# Mutations in a minibinder against a Streptomyces carrier domain-containing protein

The target is a carrier domain-containing protein from Streptomyces, possibly one domain of it.

Target sequence: MTLPADTLHRVTAIVAAVAQLPVEEITPDSRLVEDLDLDSLQVVEIAVRAEEELGAPVDDALLAEPETTVARCARVVHEASAEQART

Starting binder: SIPEILKDMAPKFYEILLEFRKTGDTEKAEKDFDKSISKYSEELRKLSKEKFLKFIEELKKNPDDLLEQRKALLKFYEEFSEIIEELLENN

Predicted complex (target, then binder):
Amino acid sequence: MTLPADTLHRVTAIVAAVAQLPVEEITPDSRLVEDLDLDSLQVVEIAVRAEEELGAPVDDALLAEPETTVARCARVVHEASAEQART
Amino acid sequence: SIPEILKDMAPKFYEILLEFRKTGDTEKAEKDFDKSISKYSEELRKLSKEKFLKFIEELKKNPDDLLEQRKALLKFYEEFSEIIEELLENN
Repeated sequence: MTLPADTLHRVTAIVAAVAQLPVEEITPDSRLVEDLDLDSLQVVEIAVRAEEELGAPVDDALLAEPETTVARCARVVHEASAEQART
Repeated sequence: SIPEILKDMAPKFYEILLEFRKTGDTEKAEKDFDKSISKYSEELRKLSKEKFLKFIEELKKNPDDLLEQRKALLKFYEEFSEIIEELLENN
């Protein structure tokens, strides 16, 4: 199953807002920690916004892994949303 | 400086949240905070302690609500930043 483009777009917007970067500077391959230099609290803020805006309760520790890209973050958000909808 | 204090303290506040999630130990959380802030001015320590205790009360109210716990942490961090800014404006 492909990652919905809407989820990727919305997650990219959240990451851009938290990182204080233009959305155009962020790609699906951008790594949250290694490329965007986000810290622990910025990752927490992404998790908060994902749950509030997208209904996706995500684990901030998964987002904080050094290799985690925006695309992986979006996949995690999508899977969390799908799990929530099952109930 | 302001950015250095915030960068120093952010991971320490996060670690306090993670430990509180595991143990629920309010006393340890307060001791860890007091230790983390001990090198800064008495005024910063006193003012930030008031906000820290409110943060802990929010964690106690929401022991199983990870979202509310995260929001409480972010609110405390914002309040901590505001205290630092106010203290420096009075120099």

All structures and outcomes here are computed predictions, and none has been verified by measurement.

Trial 1. K71→H replaces a lysine on binder helix 4 that lies against target V48 and forms a salt bridge with target E52. The way I see it, this is a predicted loss for binding, so the starting design remains the template, the best design so far. The variant cannot be placed reliably on the target. Histidine, shorter and mostly uncharged, probably cannot maintain the salt bridge.

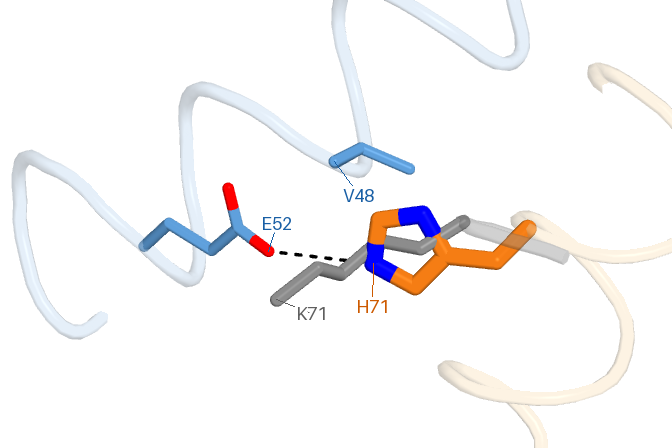
K71→H beside target V48 and E52, with the old side chain gray, the new one orange and target residues blue. Here and below, any dashes link polar atoms that lie close in one sampled model; a bond that most other predictions lack is treated as absent in the text.

Trial 2. Y14→S changes a helix 1 tyrosine that contacts target S40, V44 and D60 and hydrogen-bonds to D60. In this binder, the mutation sharply reduces predicted binding, and the template stays. No dependable bound arrangement emerges. Serine keeps a hydroxyl, but is probably too short to reach D60 or fill the ring's space.

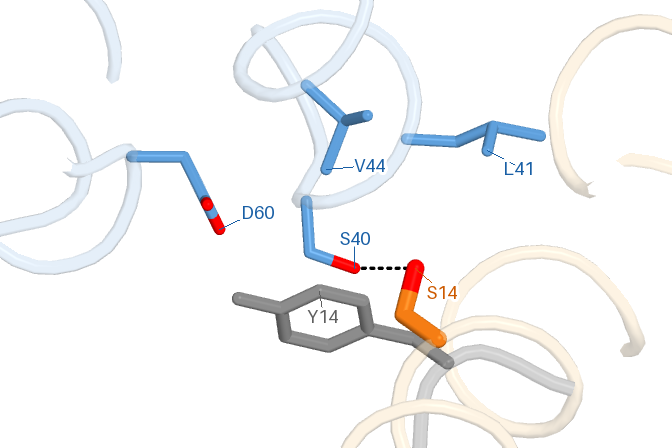
Y14→S with target S40, L41, V44 and D60.

Trial 3. K71→W puts tryptophan in place of the lysine that meets target V48 and E52. Given this mutation, the variant is expected to fall far short of the template in binding, and it is dropped. Its position on the target is uncertain. As with histidine, the positive charge is gone, and the bulky ring may also be hard to accommodate.

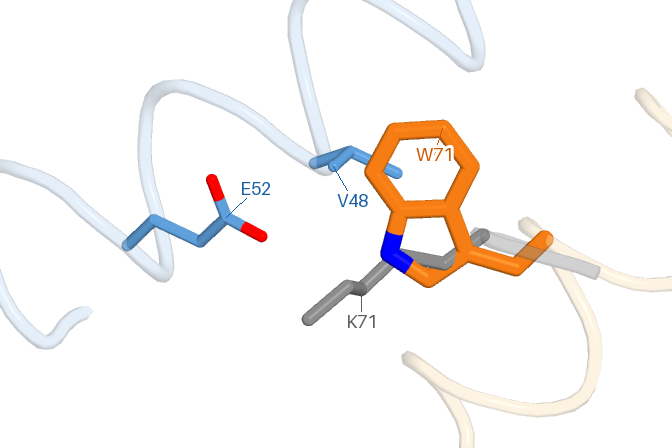
K71→W with target V48 and E52.

Trial 4. Y14→F removes only the hydroxyl that bonds to target D60. I read the prediction as a loss for binding, and tyrosine stays. The model gives no trustworthy contacts, but the setback is smaller than with serine, suggesting that both ring and hydroxyl contribute.

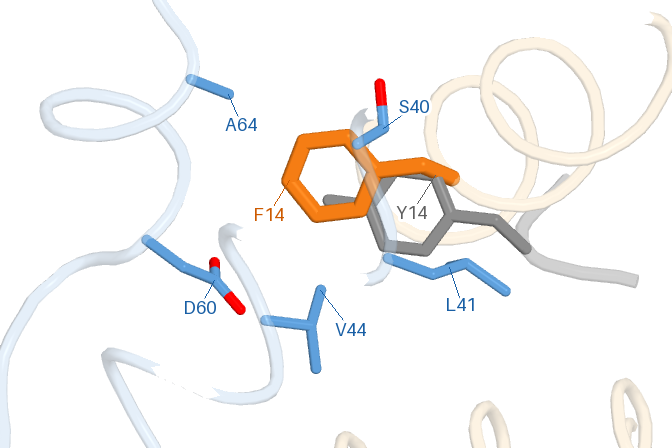
Y14→F with target S40, L41, V44, D60 and A64.

Trial 5. L74→Y enlarges a helix 4 leucine nestled against target V44, E45 and V48. Here the mutation greatly reduces modelled binding and is set aside. The complex is too uncertain to inspect, though a long, polar-tipped ring plausibly fits badly where leucine meets two valines.

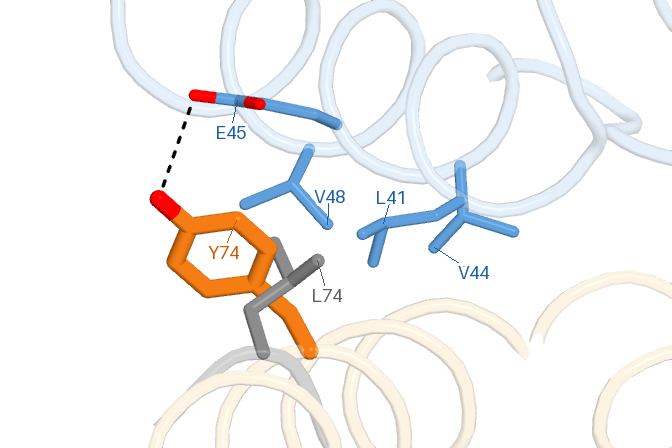
L74→Y with target L41, V44, E45 and V48.

Trial 6. P11→N replaces a helix 1 proline that has no consistent target contact. The variant is expected to surpass the template in binding, and takes its place. N11 hydrogen-bonds to both the backbone and side chain of target S40, while binder K7 now rests against target D39. The benefit may come from reaching this part of the target, from relieving the helix of a proline, or both.

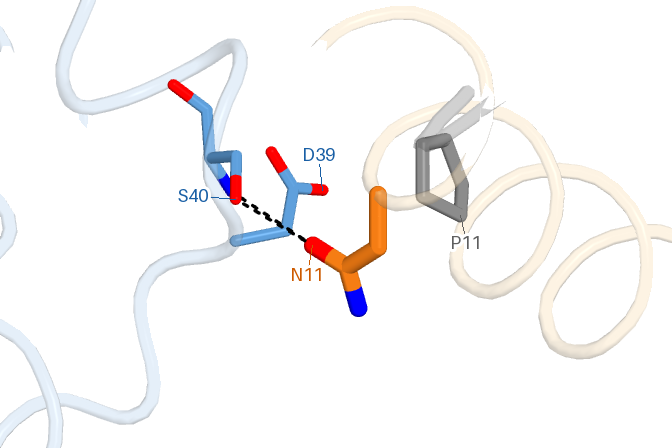
P11→N with target D39 and S40.

Trial 7. L17→F alters another helix 1 residue without a lasting target contact. As I see it, this is a computed gain for binding, and F17 joins N11 in the template. The phenylalanine makes no lasting contact either. Elsewhere, binder K7 leaves target D39, binder Y14 loses a hydrogen bond to the backbone of target A61, and binder R21 loses a salt bridge to target D60. These contacts do not explain the gain.

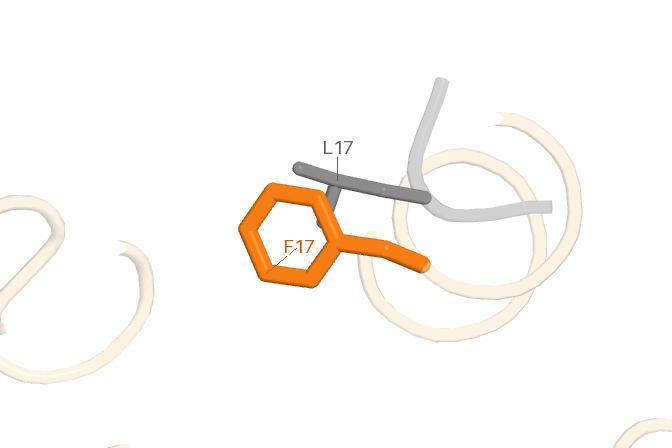
L17→F, with no target residue near enough to draw.

Trial 8. Y77→I swaps out a helix 4 tyrosine that leans on target L41. In this binder, the mutation strongly reduces predicted binding and is not kept. Isoleucine still touches L41, and binder R70 gains packing against target D60. However, binder A10 loses target D39, and binder N11 loses its bond to the target S40 backbone. Isoleucine branches close to the backbone, which may shift how the helices sit.

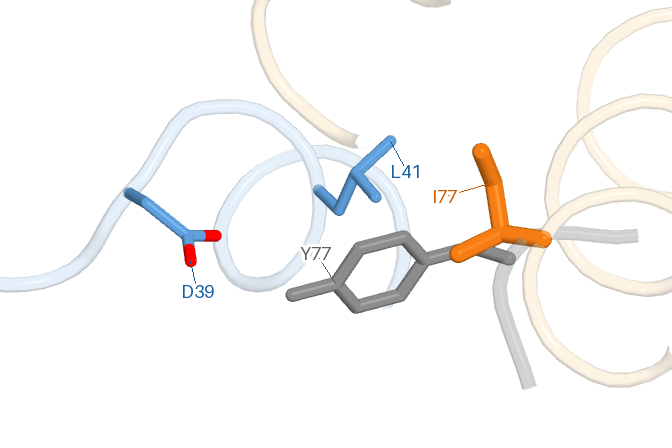
Y77→I with target D39 and L41.

Trial 9. I84→L exchanges isomers at a helix 4 position that does not regularly meet the target. Given this mutation, the variant is expected to roughly equal the template in binding, so I84 stays. Leucine also finds no regular partner, which probably explains the indifference.

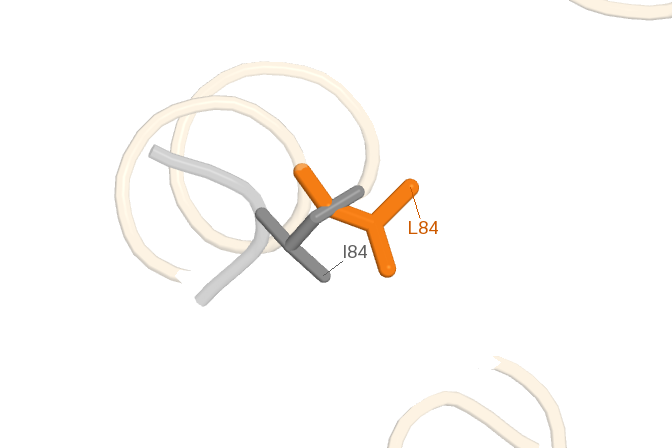
I84→L, with no target residue close enough to show.

Trial 10. L67→I reshapes a helix 4 leucine that touches target V48, E51 and E52 in the current template. I take this as a predicted loss for binding, and leucine stays. Isoleucine keeps V48 and E51 but loses E52. Since the two side chains are the same size, shape seems to matter here.

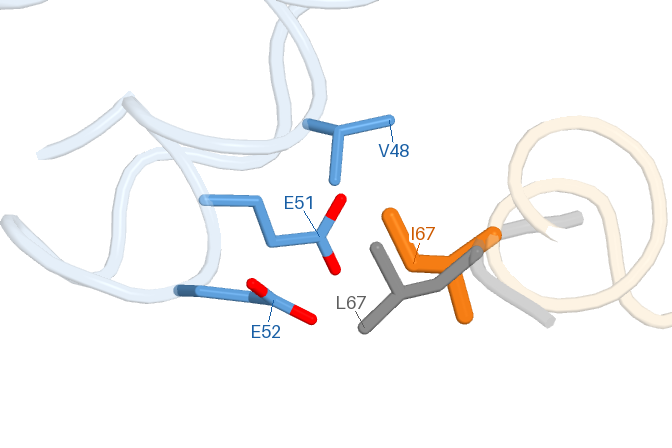
L67→I with target V48, E51 and E52.

Trial 11. L74→V shortens the leucine that now spans target L41, V44, E45 and V48. The mutation reduces computed binding severely and is discarded. Valine retains only E45, and binder E78 ends up near that same negatively charged residue. Lost hydrophobic packing is the likely cause, perhaps compounded by charge repulsion.

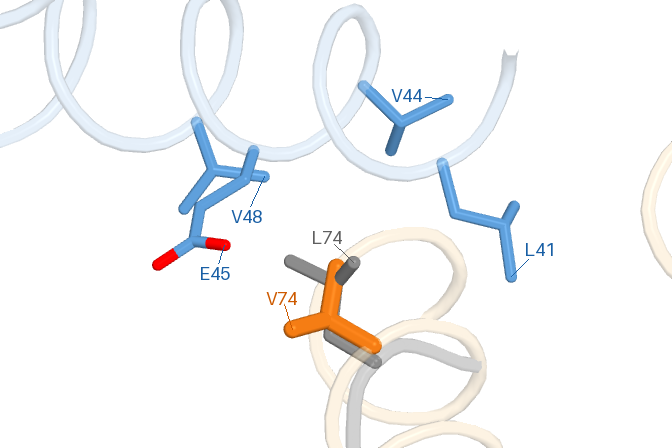
L74→V with target L41, V44, E45 and V48.

Trial 12. L74→S substitutes a small polar residue for the same leucine, which covers target L41, V44, E45 and V48. The variant is expected to fall well short of the template in binding, and L74 remains. Serine only grazes V44 and E45. Together with tyrosine and valine, it suggests that this patch needs a nonpolar side chain of about leucine's size.

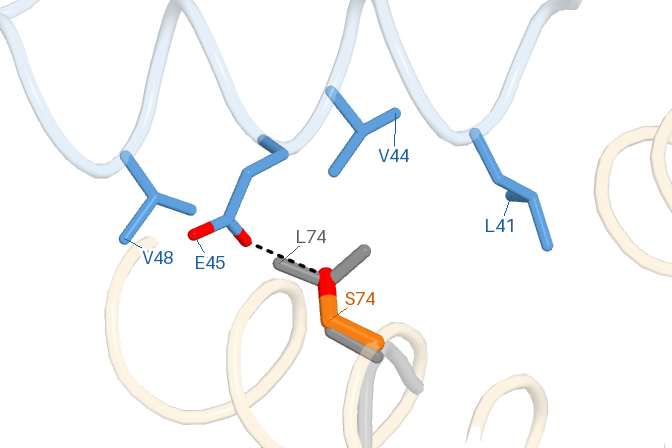
L74→S with target L41, V44, E45 and V48.

Trial 13. P3→E replaces a proline near the start of helix 1 that has no stable target partner. To my eye, the prediction is a non-event for binding, and the template is unchanged. Glutamate finds no stable partner either, so removing a proline does not appear to help at every position.

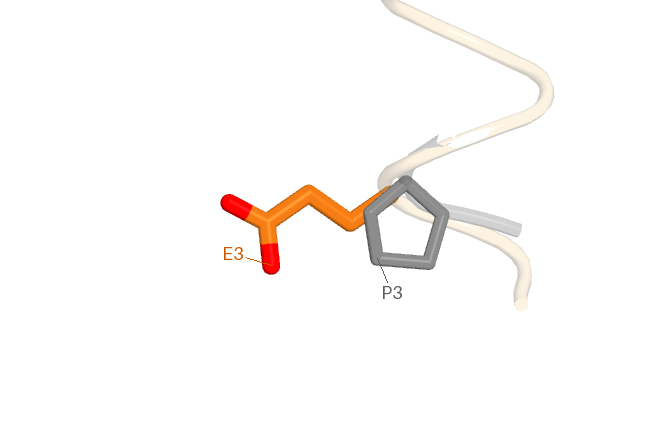
P3→E, with no target residue within drawing distance.

Trial 14. Y14→M replaces the tyrosine that now contacts target S40, L41, V44 and D60 and hydrogen-bonds to D60. In this binder, the mutation is predicted to reduce binding, and is not carried forward. Methionine preserves the contacts with S40, L41 and V44 but loses D60 entirely. Like phenylalanine, it seems to supply useful bulk without the polar link.

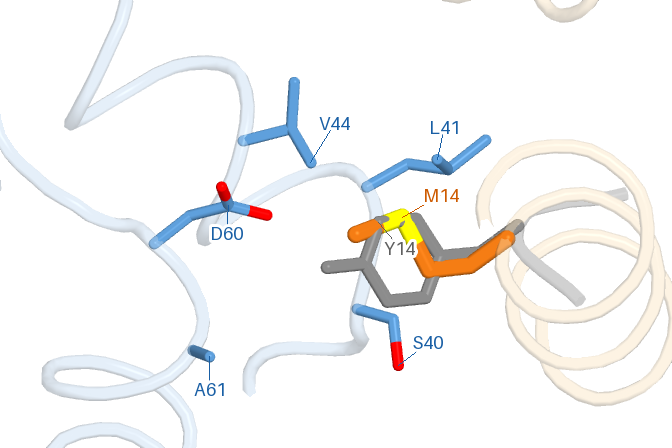
Y14→M with target S40, L41, V44, D60 and A61.

Trial 15. N11→Y changes the asparagine that hydrogen-bonds to target S40. Given this mutation, the variant is expected to bind about as well as the template, which keeps N11. Tyrosine lies against target D39 and S40 without those bonds. Either packing compensates for them, or much of the earlier gain comes from removing P11.

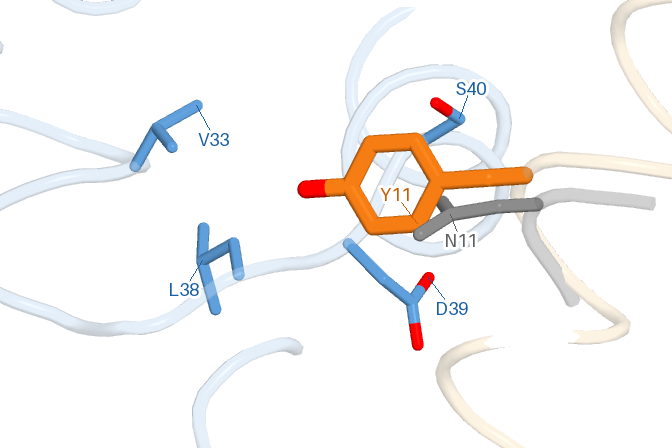
N11→Y with target V33, L38, D39 and S40.

Trial 16. L67→G removes the side chain that meets target V48, E51 and E52. The way I see it, this is a large predicted loss for binding, and the template stands. Glycine holds no persistent contact, giving up more than isoleucine does, and its flexibility may also loosen helix 4.

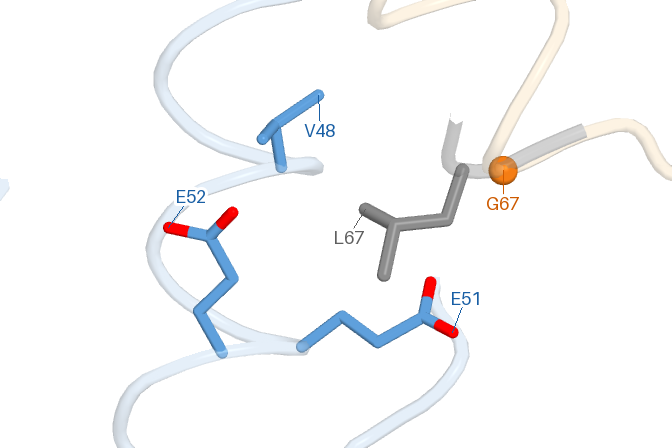
L67→G with target V48, E51 and E52.

Trial 17. Y77→N puts a small amide in place of the ring resting on target L41. In this binder, the mutation boosts predicted binding, and the variant becomes the template. Asparagine still touches L41, so that contact does not explain the gain. A compact residue without isoleucine's early branch may simply sit more comfortably here.

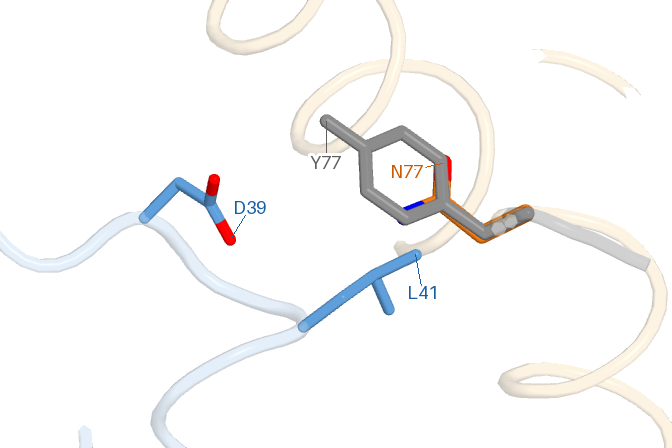
Y77→N with target D39 and L41.

The best design overall carries P11→N/L17→F/Y77→N. It is predicted to bind far better than the start, with a confidently modelled interface.

Final binder: SIPEILKDMANKFYEIFLEFRKTGDTEKAEKDFDKSISKYSEELRKLSKEKFLKFIEELKKNPDDLLEQRKALLKFNEEFSEIIEELLENN

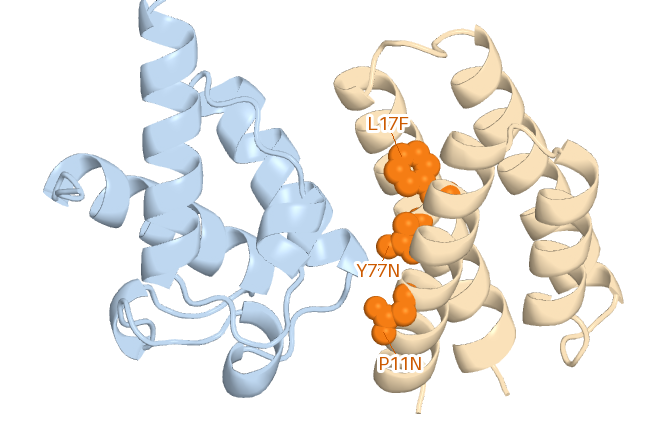
The final complex, with the target pale blue, the binder pale orange and side chains that differ from the start as orange spheres.

The predictions favor a binder that covers the target's hydrophobic L41, V44 and V48 with helices 1 and 4 and offers polar partners to the surrounding acidic residues. On the binder, that means leucines at 67 and 74, tyrosine at 14 to pack and reach target D60, and lysine at 71 facing target E52. In the final model, binder R70 and K7 also form salt bridges with target D60 and D37, respectively, and binder A10 and L73 touch target L41, though no trial tests these positions.

The predictions also prefer asparagine or tyrosine to proline at binder position 11, phenylalanine at 17 and asparagine at 77, the last two for unclear reasons. The mutations tried at 3 and 84 make little difference. What the predictions disfavor is shrinking or enlarging L74, reshaping or removing the L67 side chain, giving up the Y14 hydroxyl or the K71 charge, and placing isoleucine at 77.